The target was a DUF306 domain-containing protein from a Gammaproteobacteria bacterium.

Target sequence: MIRYFCFSLLLFFCLNINASSLSNKSIICSTNKFTVKGGFVFTSDNTLDRYNILLNLDTGKQYIKKSSHCYTLINNEYAITEKSIDKGCGKPNSYIDSNSLEYMMLFDEYMLSANCSLFDGDLIEAINNSLIK

Starting binder: MISKDFPLNGFEISKKIALEFARLAAKRHLDADPEEIEEFIEKLSKMDLEKIIKAIVKITRKDADNLDEVLDFLEQ

All structures and binding effects here were computed, not measured, and may be mistaken.

Round 1 made two edits to the starting binder, the first reference: S14L and I56K. Loop residue Ser14 had hydrogen-bonded to the target's Tyr110, while Ile56 in helix 3 grazed its Leu55 and Leu57. Predicted affinity fell sharply. No reliable pose emerged; either losing a hydroxyl or placing a charge near leucines could have been responsible.

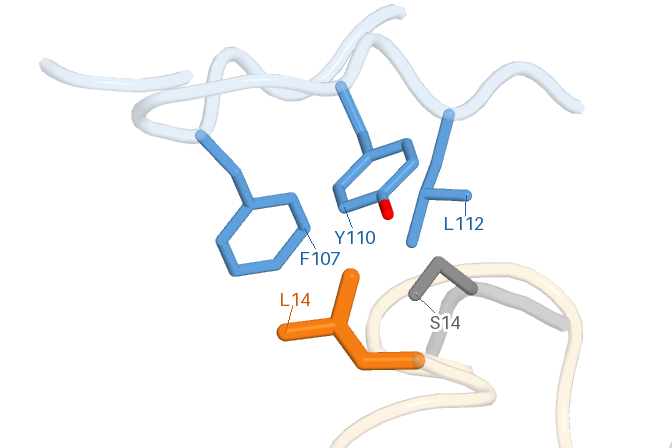
S14L near target Phe107, Tyr110 and Leu112, with the old side chain gray, the new one orange and the target's residues blue. Here and below, any dashes link polar atoms that lie close in one sampled model; a bond that most other predictions lack is treated as absent in the text.

Round 2 paired F6L with F11R in the binder's loop. Phe6 had lain against target Leu55 and Leu57, and Phe11 against Cys29, Ser30, Gly38, Tyr103 and Ala114. The variant was a far poorer predicted binder, with no trustworthy pose. Arginine probably suited that largely nonpolar pocket badly, though neither edit was tested alone.

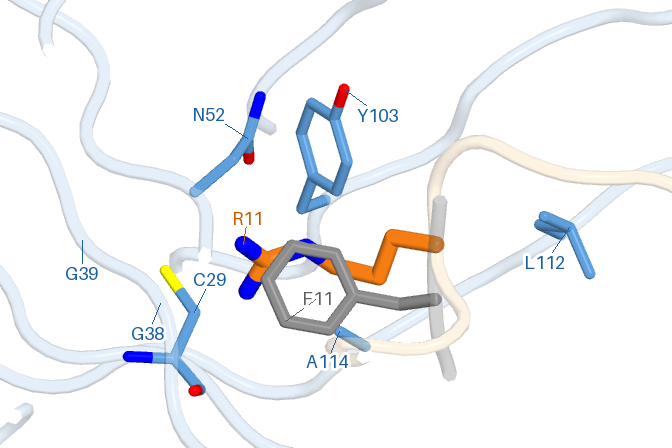
F11R among target Cys29, Gly38, Tyr103 and Ala114.

Round 3 tried L8T. Loop residue Leu8 had a backbone hydrogen bond to target Ile53 and touched Ile53, Leu55 and Gln62. The modelled interaction got much stronger, and this became the reference. Thr8 kept the backbone bond and added another hydrogen bond to Ile53's backbone. Its hydroxyl apparently suited the strand edge, outweighing lost packing and binder Asn9's lost contacts.

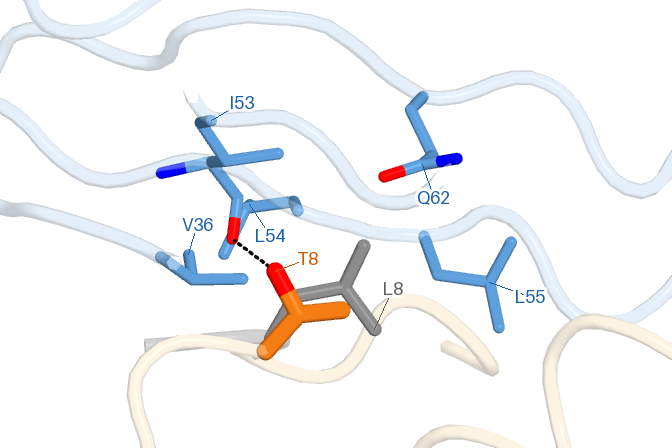
L8T beside target Ile53, Leu55 and Gln62.

Round 4 combined M1I and E12N, both in the loop. Met1 had brushed target Asp58; Glu12 had hydrogen-bonded to Asn52 and rested on Met105. The predicted effect was strongly negative. Ile1 made no lasting contact, and Asn12 bonded to Arg50 instead of Asn52. Lost reach or charge at position 12 may have mattered, but the edits were not separated.

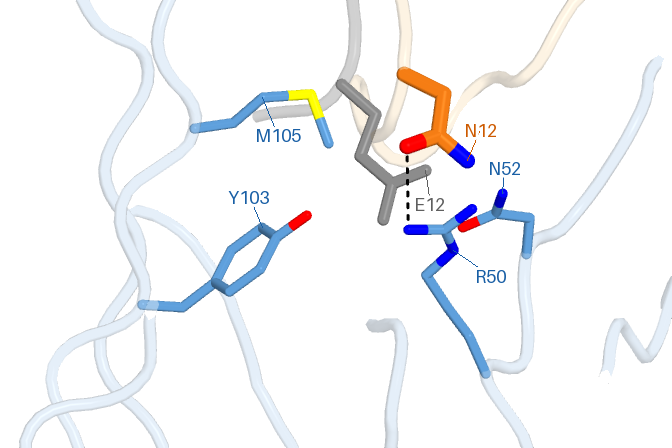
E12N with target Arg50, Asn52 and Met105.

In round 5 the edit was K4L, at a loop lysine that only skimmed target Leu57. Predicted affinity was essentially unchanged, so the reference stayed. Leu4 packed against Leu57 and formed a backbone hydrogen bond with it, without evident benefit.

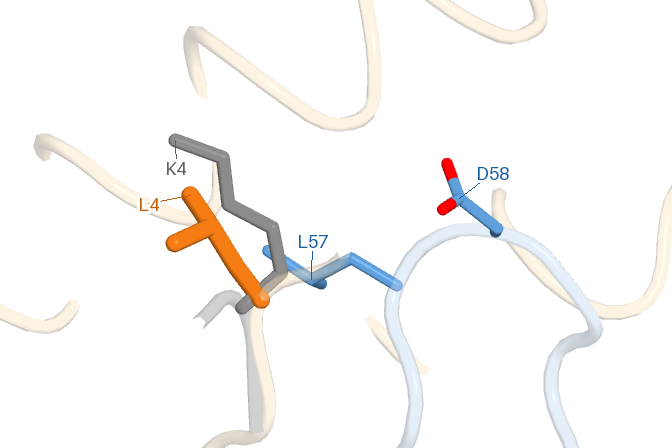
K4L near target Leu57 and Asp58.

Round 6 introduced E12D, shortening the glutamate that touched target Asn52 and Met105. The modelled interaction got weaker. Asp12 bonded to Asn52 and formed a salt bridge with Arg50 but left Met105, suggesting that charge could not replace reach.

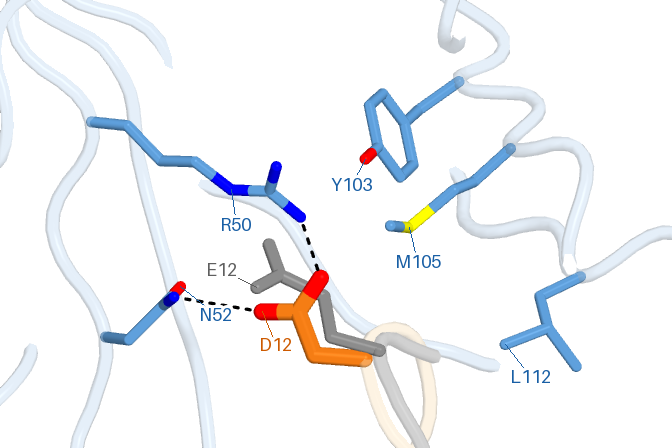
E12D with target Arg50, Asn52 and Met105.

Round 7 applied E50D in helix 3, where Glu50 had leaned on target Phe34. The edit was expected to reduce affinity greatly, and the binder could not be placed with confidence. Aspartate offers less carbon surface to a ring and favors helices less; either might have contributed.

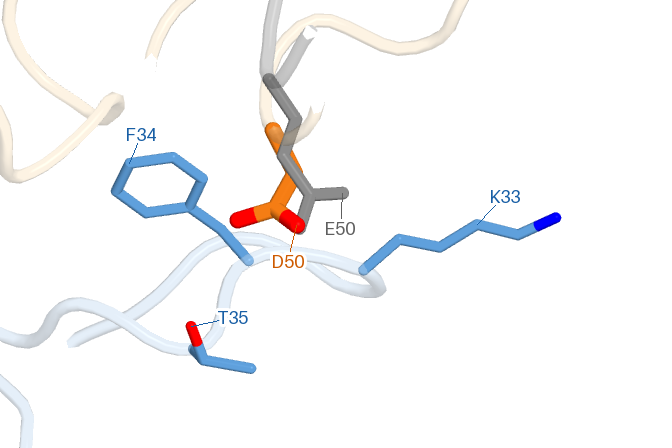
E50D near target Lys33, Phe34 and Thr35.

Round 8 tested T60A, also in helix 3, at a threonine touching target Leu57. Predicted affinity rose, and the edit joined the reference. Ala60 kept that contact, and binder Leu24 now reached Leu57 too. The smaller side chain may have let the helices settle closer around it.

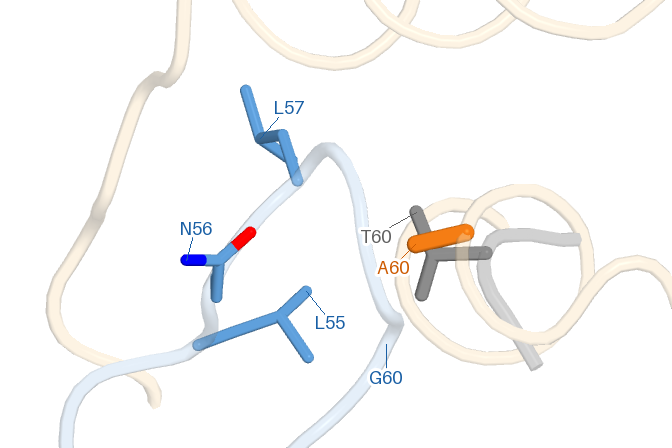
T60A facing target Leu55, Leu57 and Gly60.

Round 9 made D5E. Loop residue Asp5 had lain along target Leu54, Leu55, Asn56 and Tyr63, hydrogen-bonding to the tyrosine. The predicted effect was neutral, and the edit was set aside. Glu5 lost both leucine contacts but kept Asn56 and the Tyr63 bond, which perhaps sufficed.

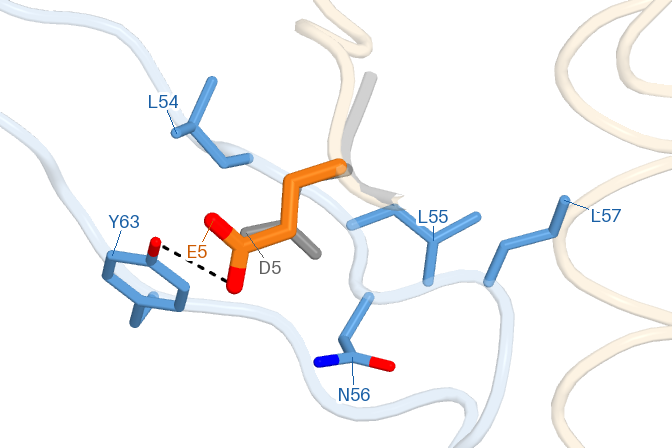
D5E alongside target Leu54, Asn56 and Tyr63.

Round 10 coupled K4E with E12D. Lys4 had grazed target Leu57, and in this reference Glu12 had a salt bridge to Arg50 and a hydrogen bond to Asn52. The result was a poorer predicted binder. Glu4 stayed peripheral; Asp12 kept the salt bridge but swapped Asn52 for Tyr103. Round 6 pointed to the aspartate as the likelier cause.

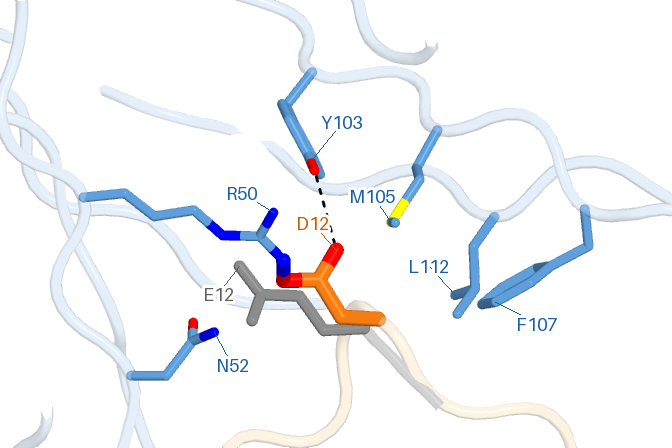
E12D among target Arg50, Asn52 and Tyr103.

Round 11 brought together K16R in helix 1 and I53W in helix 3. The binder's Lys16 had brushed target Tyr110, and its Ile53 had packed against target Phe34. Predicted affinity fell steeply. Both replacements packed against those same partners, while binder Asp5 and Phe11 lost touch with target Asn56 and Ser30, respectively. The added bulk may have shifted the binder, though neither edit could be singled out.

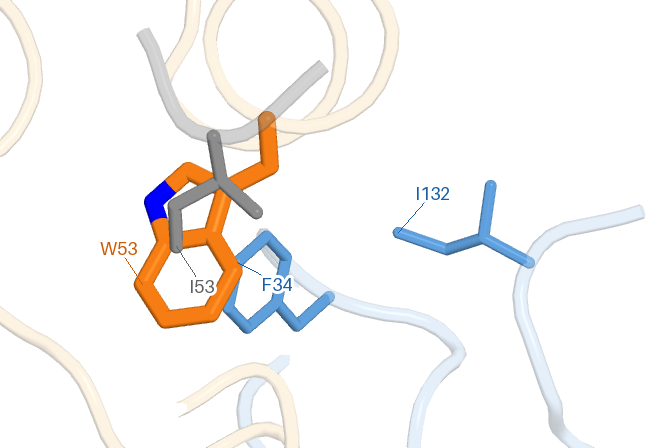
I53W near target Phe34 and Ile132.

Round 12 tried A60L, enlarging the alanine that touched target Leu57. The modelled interaction got far weaker, leaving no dependable pose. Leucine was probably too large for a space where alanine had outperformed threonine.

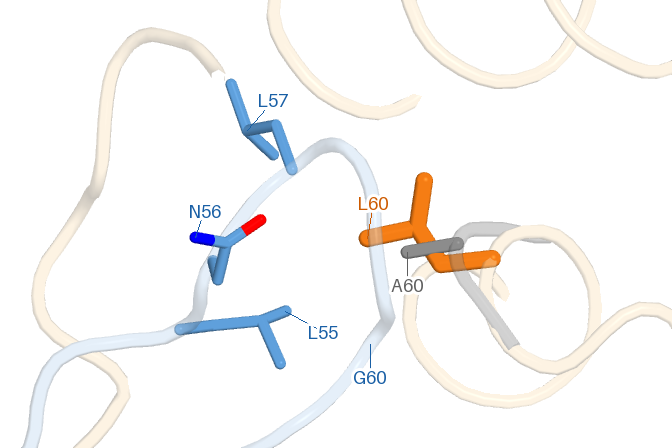
A60L facing target Leu55, Leu57 and Gly60.

Round 13 combined G10S and E50L. Loop residue Gly10 had lightly touched target Thr31 and Phe34, and Glu50 had rested on Phe34. Together they were expected to reduce affinity sharply. With no convincing pose, contacts offered no explanation, although this was the second large loss involving Glu50.

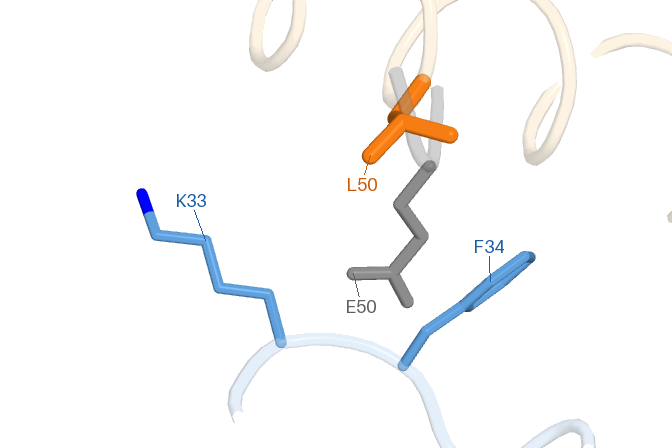
E50L near target Lys33 and Phe34, with the variant laid onto the reference's pose.

Round 14 tested F6M. Phe6 had packed against target Leu55 and shared a backbone hydrogen bond with it. The variant was a better predicted binder and became the reference. Met6 kept only the backbone bond, while binder Glu50 and Lys54 gained contacts with target Thr35 and Ile132, respectively. A flexible side chain may have let helix 3 seat better.

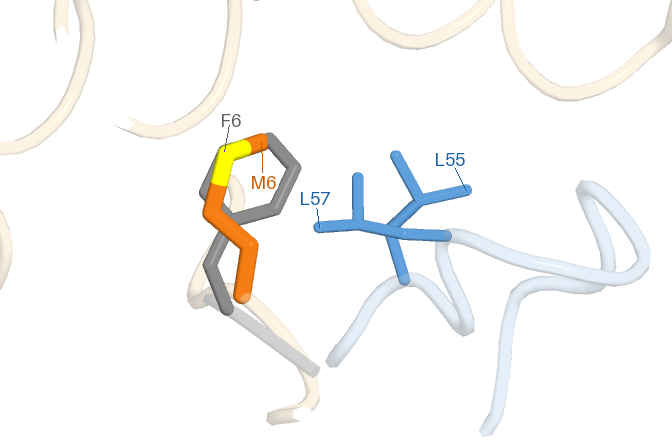
F6M beside target Leu55 and Leu57.

Round 15 paired G10P with L24M. Gly10 had skimmed target Thr31, Phe34 and Leu112, and Leu24 in helix 1 had touched Leu57. The predicted effect was positive, and both edits were carried forward. Pro10 packed against Phe34, and Met24 kept Leu57. Binder Asn9 gained a bond to target Lys37's backbone, while Glu12 traded its bonds with Arg50 and Asn52 for one with Tyr103. Proline may have stiffened the loop helpfully, but the credit could not be divided.

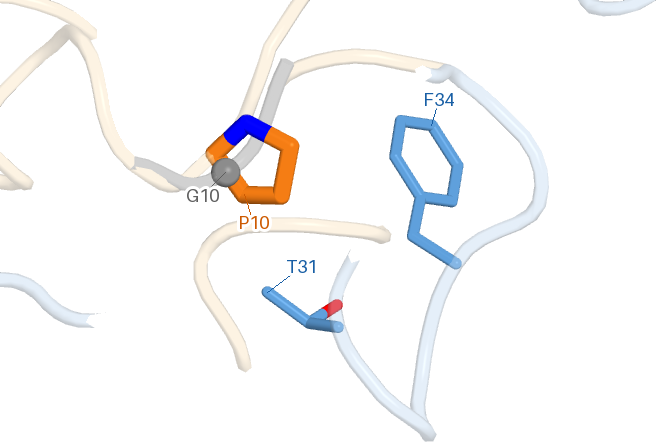
G10P next to target Thr31 and Phe34.

Round 16 made F21A, removing a helix 1 ring that lay against target Leu57. Predicted affinity dropped a long way. Ala21 still touched Leu57, but several loop contacts rearranged, including loss of the bond from binder Asn9 to target Lys37. The ring probably both covered Leu57 and supported the binder's fold.

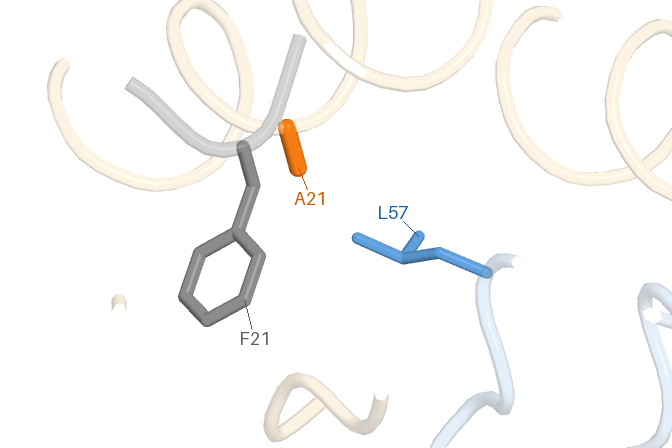
F21A facing target Leu57.

In round 17 the edit was A60V, where alanine now touched target Leu55 and Leu57. The modelled interaction got weaker. Val60 kept both and added Gly60 of the target, but binder Val57 lost target Leu55. Crowding seemed likely, consistent with threonine and leucine here.

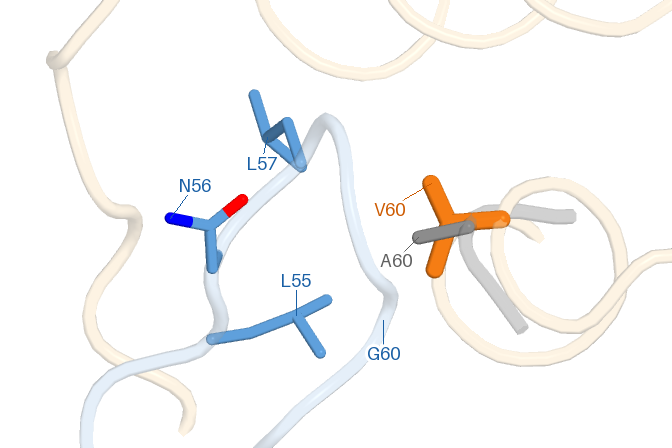
A60V facing target Leu55, Leu57 and Gly60.

Round 18 tried K4N, at a lysine that now had no persistent target contact. Predicted affinity held level, and the reference stood. Asn4 hydrogen-bonded to target Asp58 and, through its backbone, to Leu57, while binder Asp5 and Pro7 lost packing, possibly cancelling any gain.

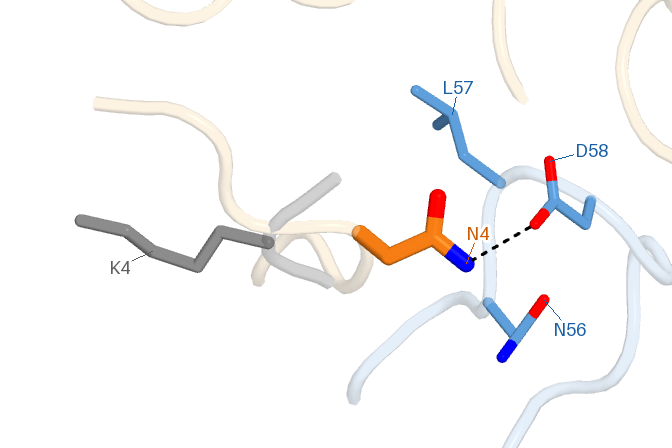
K4N near target Asn56, Leu57 and Asp58.

The best design carried F6M, L8T, G10P, L24M and T60A. It was a far better predicted binder than the start, with a confidently modelled interface.

Final binder: MISKDMPTNPFEISKKIALEFARMAAKRHLDADPEEIEEFIEKLSKMDLEKIIKAIVKIARKDADNLDEVLDFLEQ

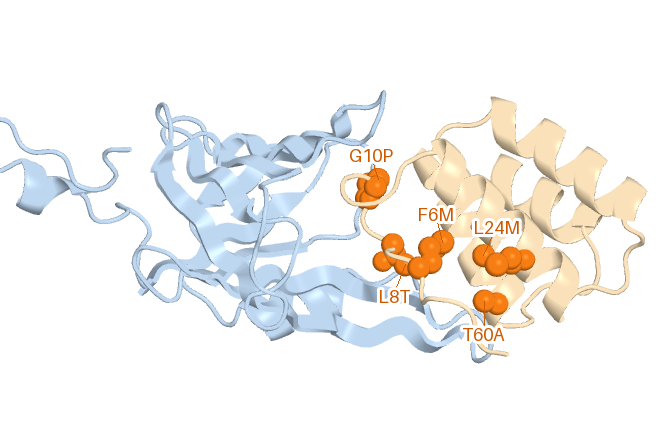
The final complex, with the target pale blue, the binder pale orange and side chains that differ from the start as orange spheres.

The predictions favored a binder loop paired with the target's strand at Ile53 and Leu55, with flexible methionine at binder position 6 and threonine's hydroxyl at 8. Along that loop, an acid at 5 bonded to target Tyr63, Phe11 filled the pocket by target Cys29, Tyr103 and Ala114, and position 12 preferred glutamate to shorter aspartate. Pro10 and Met24 were favored as a pair.

The target's Leu57 was best surrounded by a large ring at binder position 21, nonpolar Met24 and a small alanine at 60. The binder's Pro10, Glu50 and Ile53 met target Phe34. Its Arg28, His29 and Arg61, never edited, supplied polar links to target Asp58 and the backbone of Leu57, Ile132 and Lys133.

The predictions argued against enlarging binder position 60, trimming 21 to alanine or shortening 12 or 50. Less certainly, since they came in pairs, they disfavored leucine at 14, charge at 11 or 56 and tryptophan at 53. Extra contacts at position 4 brought no predicted gain.